Q: The target is the DjlA N-terminal domain-containing co-chaperone protein from Spirosoma. The site mixes greasy helical side chains with basic residues and an acidic loop, so how does a nanobody cover the grease while accommodating both kinds of charge?

Target: MAVQDLYMGLGALAYAVAKADGQLHSAESRAIRELLEAEPFGDVARCAFTLKEFHNDSPEEAYQFALRYFEANKRFLDRQRKFHFLRIAHTIADSHNDISDCERALLDRLKADLETL

Starting nanobody: QVQLVESGGGLVQAGGSLRLSCAASGFNTDNYDTHWYRQAPGKEREWVAAIYNFTGLTHYADSVKGRFTISRDNAKNTVYLQMNSLKPEDTAVYYCNVNRLRLLRGEVDYWGQGTQVTVSA

Co-folded model of the target and the binder:
């Protein structure tokens, strides 16, 4: 178990949010990869995102993958990291249009799931 | 028109309390983070506390943990900073900032004009 494994989860989470309404456009994908690259272990997060995109995983599969990594490494997932990861997820949902109902539901769920860890 | 108005500042004795308000009008702040910053005379502006408006999660600078509490009243679109056990070193102009980073539209932030807090020894 290592802190970088949280960022496997973050990359999968980013994909789940981006794909929540069924579409992930190339400009969005590029912006997300740039956003993740700015993080500690950003290469890990970006790789996880890219693999989910390449395999065209469902949003739910990617979300459960993220939660498994967060749970396994919860000793490193303090309140500050939870806040930061939720902000990243929100930024991804908050692209150039209003946040969709699907995206809002996923963000509400993420908040609740992070609070139980 | 977008507007942030801070209020609640004033003069208080060391050990006292104040509650600052940051009221937003002209826009929905649900998708913003709200921050409090402060700037003492002759010093750089320093970050104090934040609330992520969407979730209510909070975060504090080490210098204020346990003494300050940030909260939001969603119905009033207003964020509060409850300041307890005030010290002379808390003397500063306190600024409210709301910030939103949109993936494809970039960062948007707004600042209030500030409210003076003076803590006498």
């Amino acid at each position: 178990m290592a802190v970088q494994d949280l960022y496997m989860g973050l990359g999968a989470l980013a994909y789940a949010v981006a794909k929540a309404d069924g579409q992930l456009h190339s400009a969005e994908s590029r912006a997300i990869r740039e956003l993740l690259e700015a993080e500690p272990f950003g290469d890990v997060a970006r790789c996880a995102f890219t693999l989910k995109e390449f395999h065209n995983d469902s949003p739910e599969e990617a979300y459960q993958f993220a939660l498994r990594y967060f749970e396994a490494n919860k000793r490193f997932l303090d309140r500050q990291r939870k806040f930061h990861f939720l902000r990243i997820a929100h930024t991804i949902a908050d692209s150039h249009n209003d946040i969709s109902d699907c995206e809002r539901a996923l963000l509400d769920r993420l908040k609740a799931d992070l609070e139980t860890l | 028109q977008v507007q942030l108005v801070e209020s609640g500042g004033g003069l208080v004795q060391a050990g006292g309390s104040l509650r600052l308000s940051c009221a937003a009008s002209g826009f929905n702040t649900d998708n913003y983070d709200t921050h409090w910053y402060r700037q003492a005379p002759g010093k750089e502006r320093e970050w104090v506390a934040a609330i992520y408006n969407f979730t209510g999660l909070t975060h504090y600078a080490d210098s204020v943990k346990g003494r300050f509490t940030i909260s939001r009243d969603n119905a009033k679109n207003t964020v509060y900073l409850q300041m307890n056990s005030l010290k002379p070193e808390d003397t500063a102009v306190y600024y409210c900032n709301v910030n939103r980073l949109r993936l494809l539209r970039g960062e948007v932030d707004y600042w209030g004009q500030g409210t003076q807090v003076t803590v006498s020894a």

A: At the start, CDR2 lies against target F83, L86 and H90. Binder D33 pairs with target R87, and CDR3 reaches the loop around target D94. All structures and binding outcomes here are computed predictions, not measurements. Numbering is sequential along each chain, without an antibody scheme.

Q: With that design as the baseline, what do R100G and L103T do in CDR3?

A: They bring a large predicted loss. Binder R100 forms a salt bridge with target D94, while L103 nestles among target A31, I32, T91 and I92. The mutant cannot be placed reliably, and either the missing charge or the smaller, more polar threonine could be responsible.

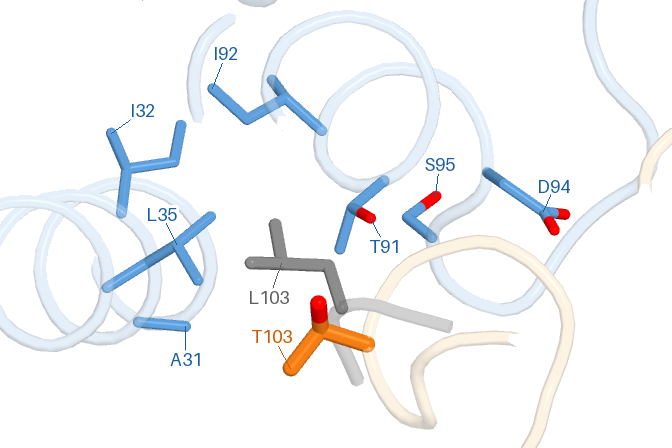
L103T is laid onto the earlier pose near target A31, I32 and T91, with the old side chain gray, the new one orange and target residues blue. In every panel, a dashed line is a polar contact in that particular model; the discussion ignores those that don't recur across predictions.

Q: What about N31S, R100L and R105Y?

A: This mutant underperforms badly in silico, and its position is uncertain. In the baseline, binder N31 hydrogen-bonds to target H90, and R105 only grazes the target. Leucine cannot replace R100's salt bridge, a plausible but unisolated cause.

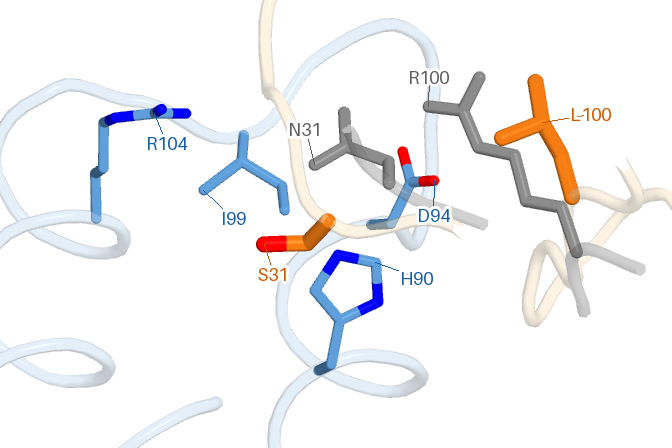
N31S and R100L appear with target H90, D94, I99 and R104.

Q: And N31D with L104T?

A: The pair is predicted to be very damaging, leaving no dependable pose. Aspartate changes target H90's partner into an acid near an acidic loop, and threonine shrinks the side chain resting on target S95 and H96. Either could matter.

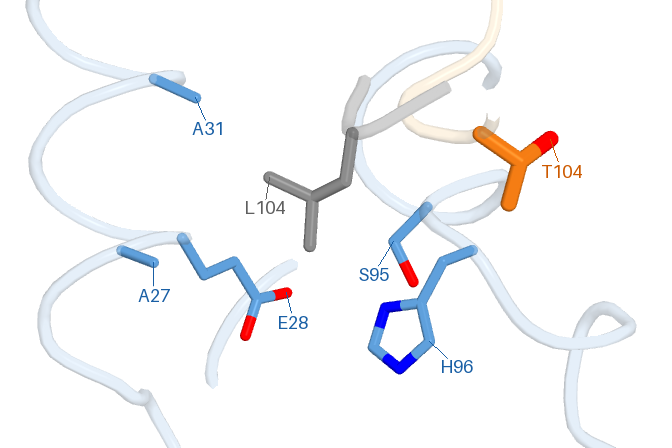
L104T is overlaid on the earlier pose beside target S95 and H96.

Q: How do D33W and N99I fare?

A: They are predicted to diminish binding. Binder D33 and N99 both make polar bonds to target R87. No trustworthy pose emerges, but hydrophobic replacements probably leave that arginine's charge poorly satisfied.

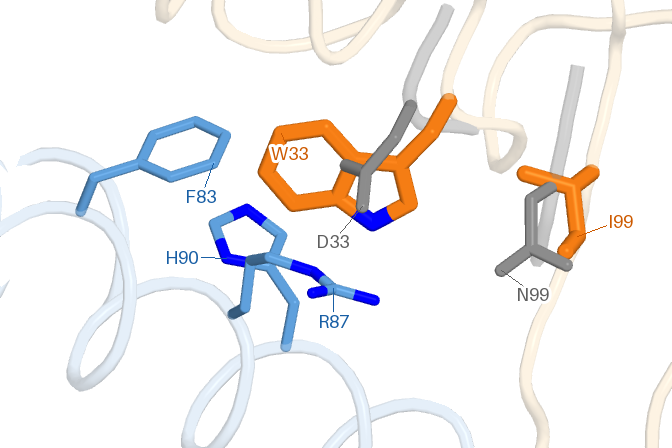
D33W and N99I are shown with target F83, R87 and H90.

Q: What happens with L57F and R105S?

A: A predicted gain makes this the new baseline. Binder L57 touches just target F83, whereas F57 spreads across R79, K82, F83, L86, K111 and E115. An aromatic ring suits these hydrophobic groups and the carbon stems of the charged residues. Binder position 105 stays peripheral, so the ring is the likelier cause, though untested alone.

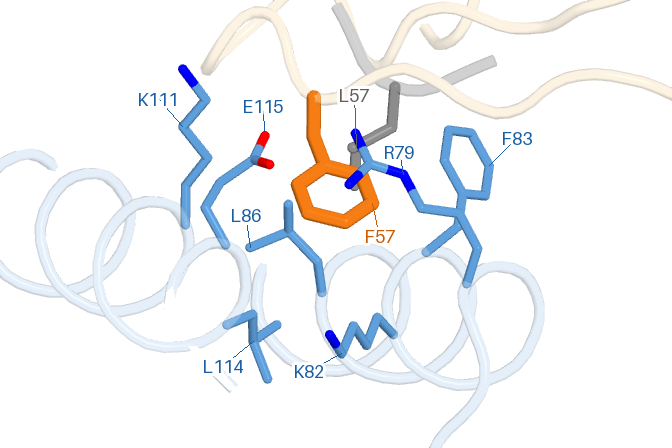
L57F is drawn among target R79, K82, F83, L86, K111 and E115.

Q: What of R102Y with L103T?

A: The predicted loss is large, with no credible placement. Binder R102 pairs with target D94 and hydrogen-bonds to the backbone of H96 and N97. Tyrosine lacks that charge and array of donors, but the trimming of L103 may also be to blame.

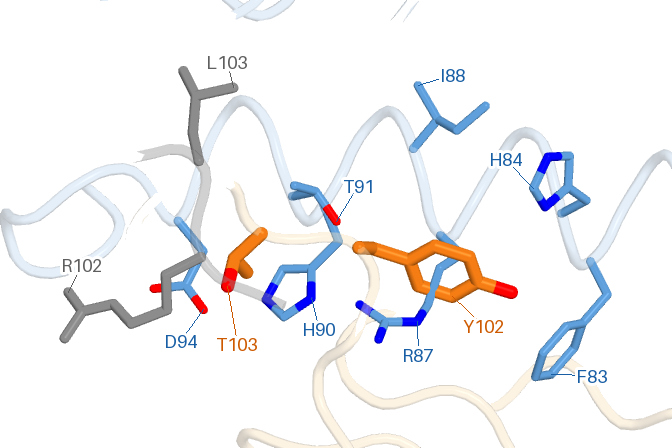
R102Y and L103T are superimposed on the earlier pose near target R87, H90, T91 and D94.

Q: And Y52W alone, in CDR2?

A: It outperforms the baseline in silico and replaces it. Tryptophan gives up tyrosine's hydrogen bond to target H90 but keeps contact with F83, L86 and H90 and adds R87. Broader coverage apparently outweighs the bond in this setting.

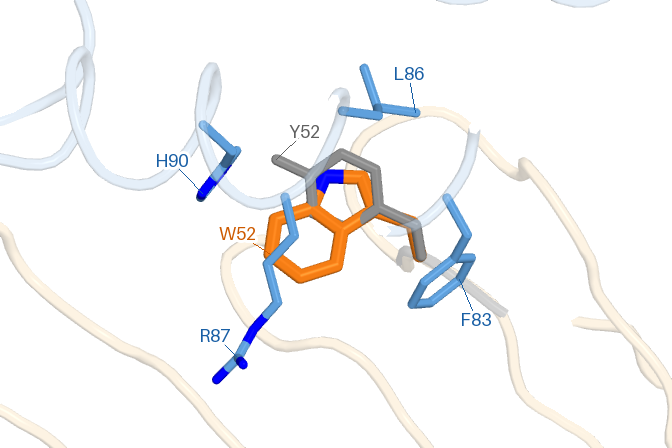
Y52W is shown against target F83, L86, R87 and H90.

Q: What do F54L and T55V do next door?

A: They are predicted to be advantageous, and both carry forward. Binder L54 lets go of target I99 and L107 while retaining H90 and R104. V55 adds target L107 and D108 to threonine's contacts with L86 and K111. Swapping a hydroxyl for a methyl plausibly suits those leucines, although the edits share the credit.

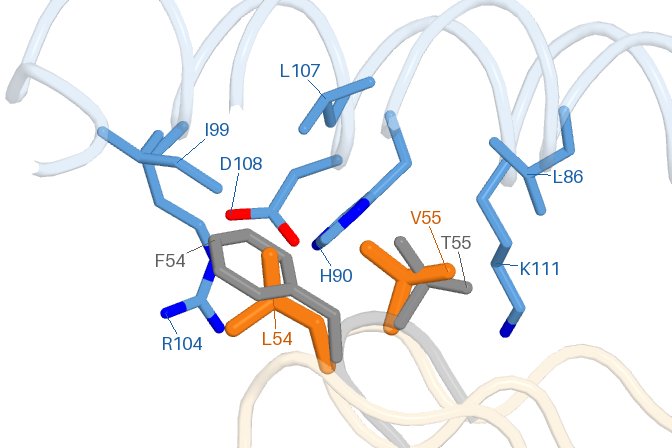
F54L and T55V appear with target L86, H90, R104, L107 and K111.

Q: How does L101G turn out?

A: It is a predicted loss. The backbone hydrogen bond to target T91 survives, but the side-chain packing there disappears, and binder N31 loses target H90. Glycine may also leave CDR3 too flexible.

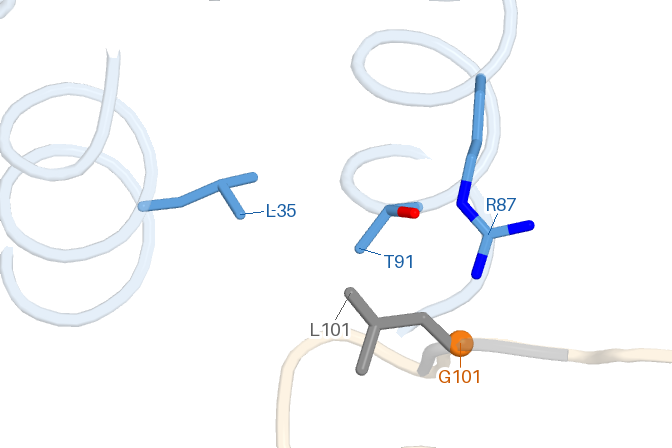
L101G is drawn near target L35, R87 and T91.

Q: What about D33E in CDR1?

A: It is predicted to boost binding and joins the baseline. Glutamate keeps the salt bridge to target R87 and now lies against F83 and R87. The extra reach seems to compensate for hydrogen bonds lost by binder N31 and N99.

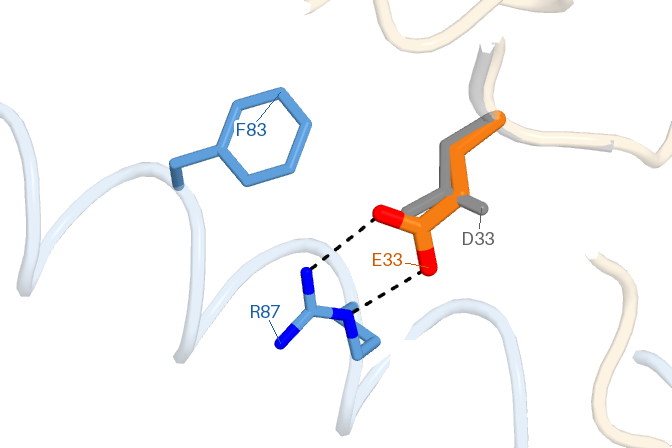
D33E is shown with target F83 and R87.

Q: And N53P?

A: Proline is predicted to be severely damaging. Neither residue consistently touches the target, yet binder V55, F57 and H59 lose contact with target D108, E115 and F83, respectively. This suggests that proline distorts CDR2.

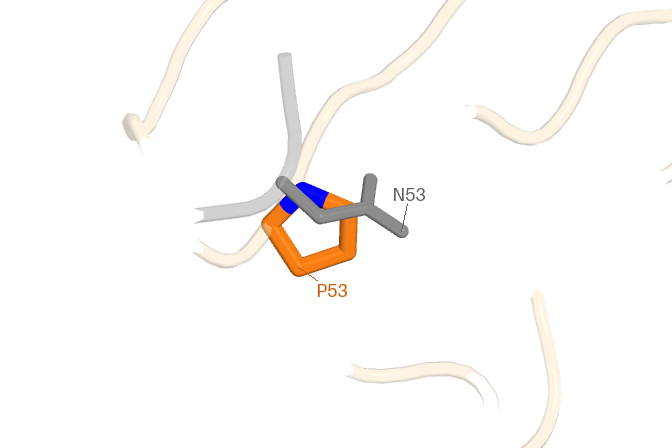
N53P is shown with no target residue close enough to draw.

Q: What comes of N31R, W52T and L101Y together?

A: The trio gives a predicted gain and becomes the baseline. Binder R31 trades target H90 for a salt bridge with D98 and contact with I99. T52 retains only target F83 from tryptophan's patch, and Y101 rests on target T91 as leucine does. The charge pairing is attractive, but no edit can be credited individually.

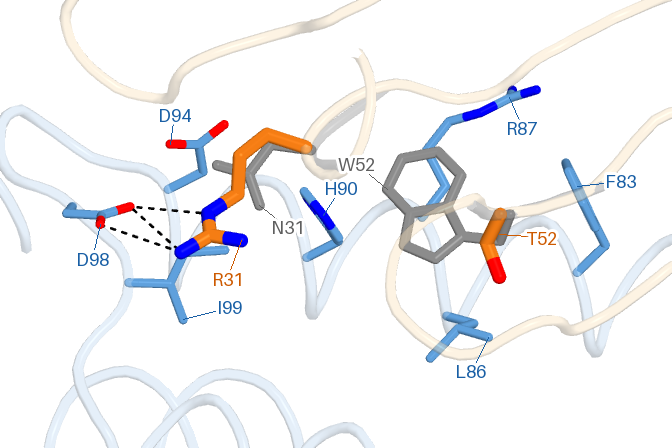
W52T and N31R appear with target F83, H90, D98 and I99.

Q: What does V55W do?

A: It underperforms sharply in silico. Tryptophan keeps target L86, L107 and K111 and hydrogen-bonds to D108, but binder R31 and E33 lose packing contacts. Its bulk may push CDR1 out of position.

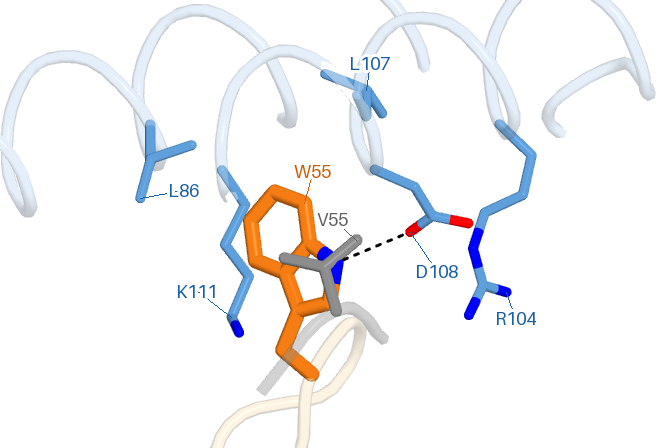
V55W is drawn among target L86, L107, D108 and K111.

Q: How about F57Y with L103T?

A: Together they are predicted to diminish binding greatly. Binder Y57 preserves the ring's contacts and adds a hydrogen bond to target R79. T103, however, merely brushes target T91, losing leucine's hydrophobic seat and backbone bonds to T91 and D94. That points toward L103T, which is never tested alone.

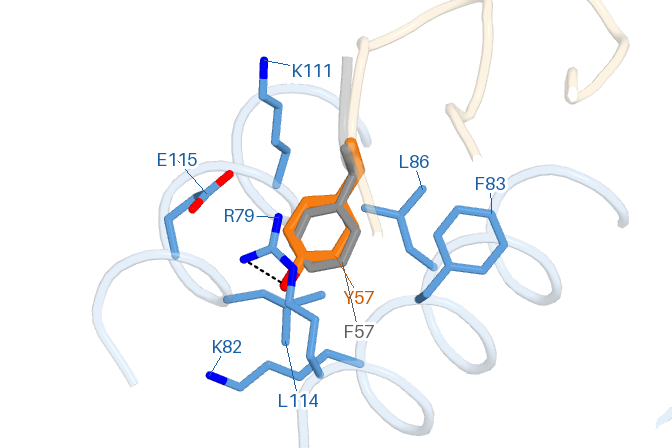
F57Y is shown with target R79, F83, L86 and L114.

Q: And A50L with T58G?

A: They cause a heavy predicted loss, and the pose is unresolved. Binder A50 sits against target F83, while T58 hydrogen-bonds to target R79. Leucine might crowd the phenylalanine, or glycine might loosen the strand.

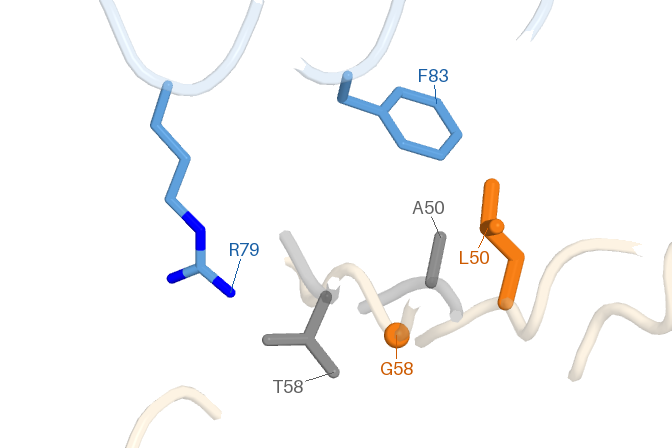
T58G and A50L appear beside target R79 and F83.

Q: What is the effect of I51T?

A: It is predicted to be tolerated, with no real change, so the baseline stays. Both side chains only skim target F83. Binder H35 gains contact with F83 while T58 loses a hydrogen bond to target R79.

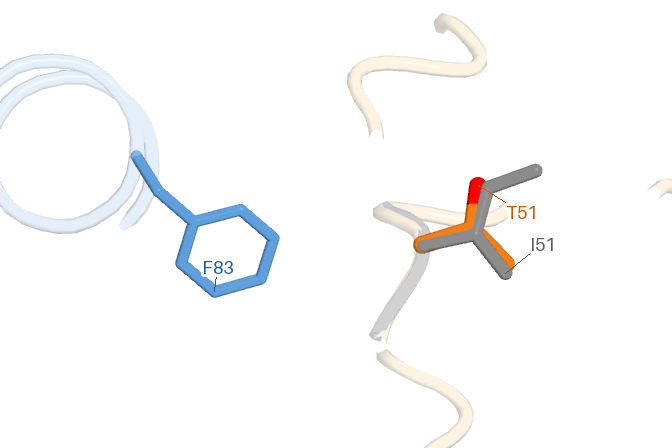
I51T is drawn near target F83.

Q: What about T52W, F57L and Y101F?

A: The combination is predicted to be highly damaging and yields no reliable pose. Binder W52 and L57 each occur in earlier baselines, so context matters. Losing F57's wide footprint, from target R79 to E115, is a reasonable suspect, but the other edits may contribute.

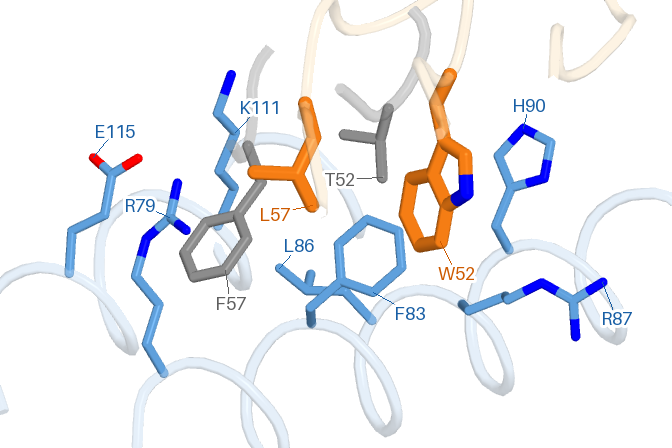
F57L and T52W are shown with target R79, F83, L86 and H90.

Q: And R31S with Y101L?

A: The mutant performs about level in silico and is not adopted. Binder S31 forfeits the salt bridge to target D98, while L101 keeps the packing on target T91 and adds a backbone hydrogen bond there. The salt bridge therefore looks dispensable, unless the edits offset each other.

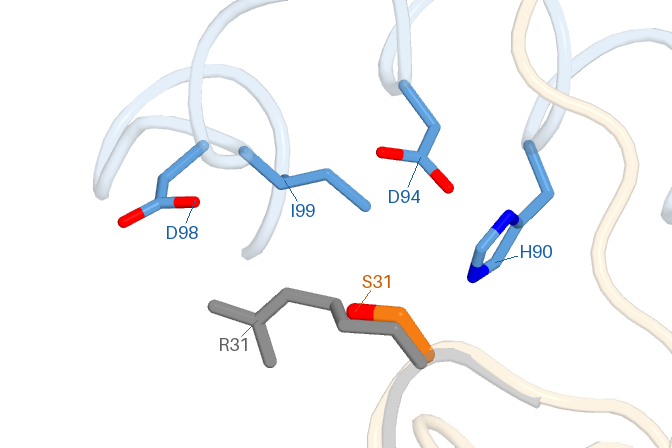
R31S appears with target H90, D94, D98 and I99.

Q: Which design comes out best overall?

A: It is the baseline carrying N31R, D33E, W52T (after Y52W), F54L, T55V, L57F, L101Y and R105S. Its interface is confidently modelled, and its predicted gain over the start is large.

Final nanobody: QVQLVESGGGLVQAGGSLRLSCAASGFNTDRYETHWYRQAPGKEREWVAAITNLVGFTHYADSVKGRFTISRDNAKNTVYLQMNSLKPEDTAVYYCNVNRYRLLSGEVDYWGQGTQVTVSA

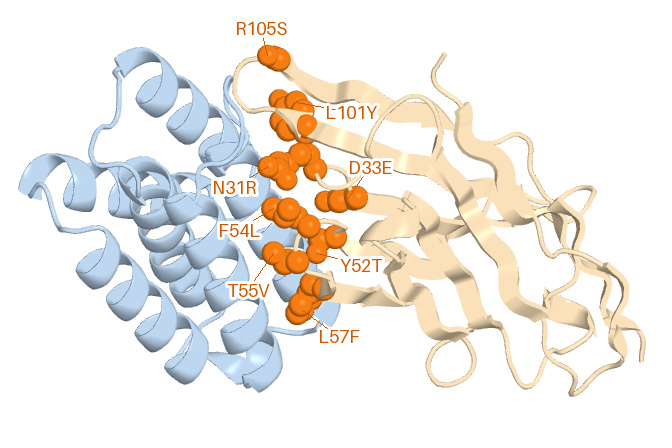
The final complex has the target in pale blue and the binder in pale orange, with side chains that differ from the start as orange spheres.

Q: So what does this target want from a binder?

A: The predictions favor hydrophobic coverage flanked by matched charges. In CDR2, that means phenylalanine at binder position 57 over target F83, L86 and L114, with leucine at 54 and compact valine at 55. Position 33 suits an acid, preferably glutamate, facing target R87.

In CDR3, they favor keeping binder R100 and R102 against target D94, and L103 against target A31, I32 and T91, though that evidence comes from combined edits. Position 101 suits leucine or tyrosine on target T91, while 31, 51 and 52 allow some variety.

They disfavor proline at binder position 53, tryptophan at 55, glycine at 101, and combinations that strip the charged anchors or shrink L103. An added hydrogen bond is no guarantee of a predicted gain when packing is lost elsewhere.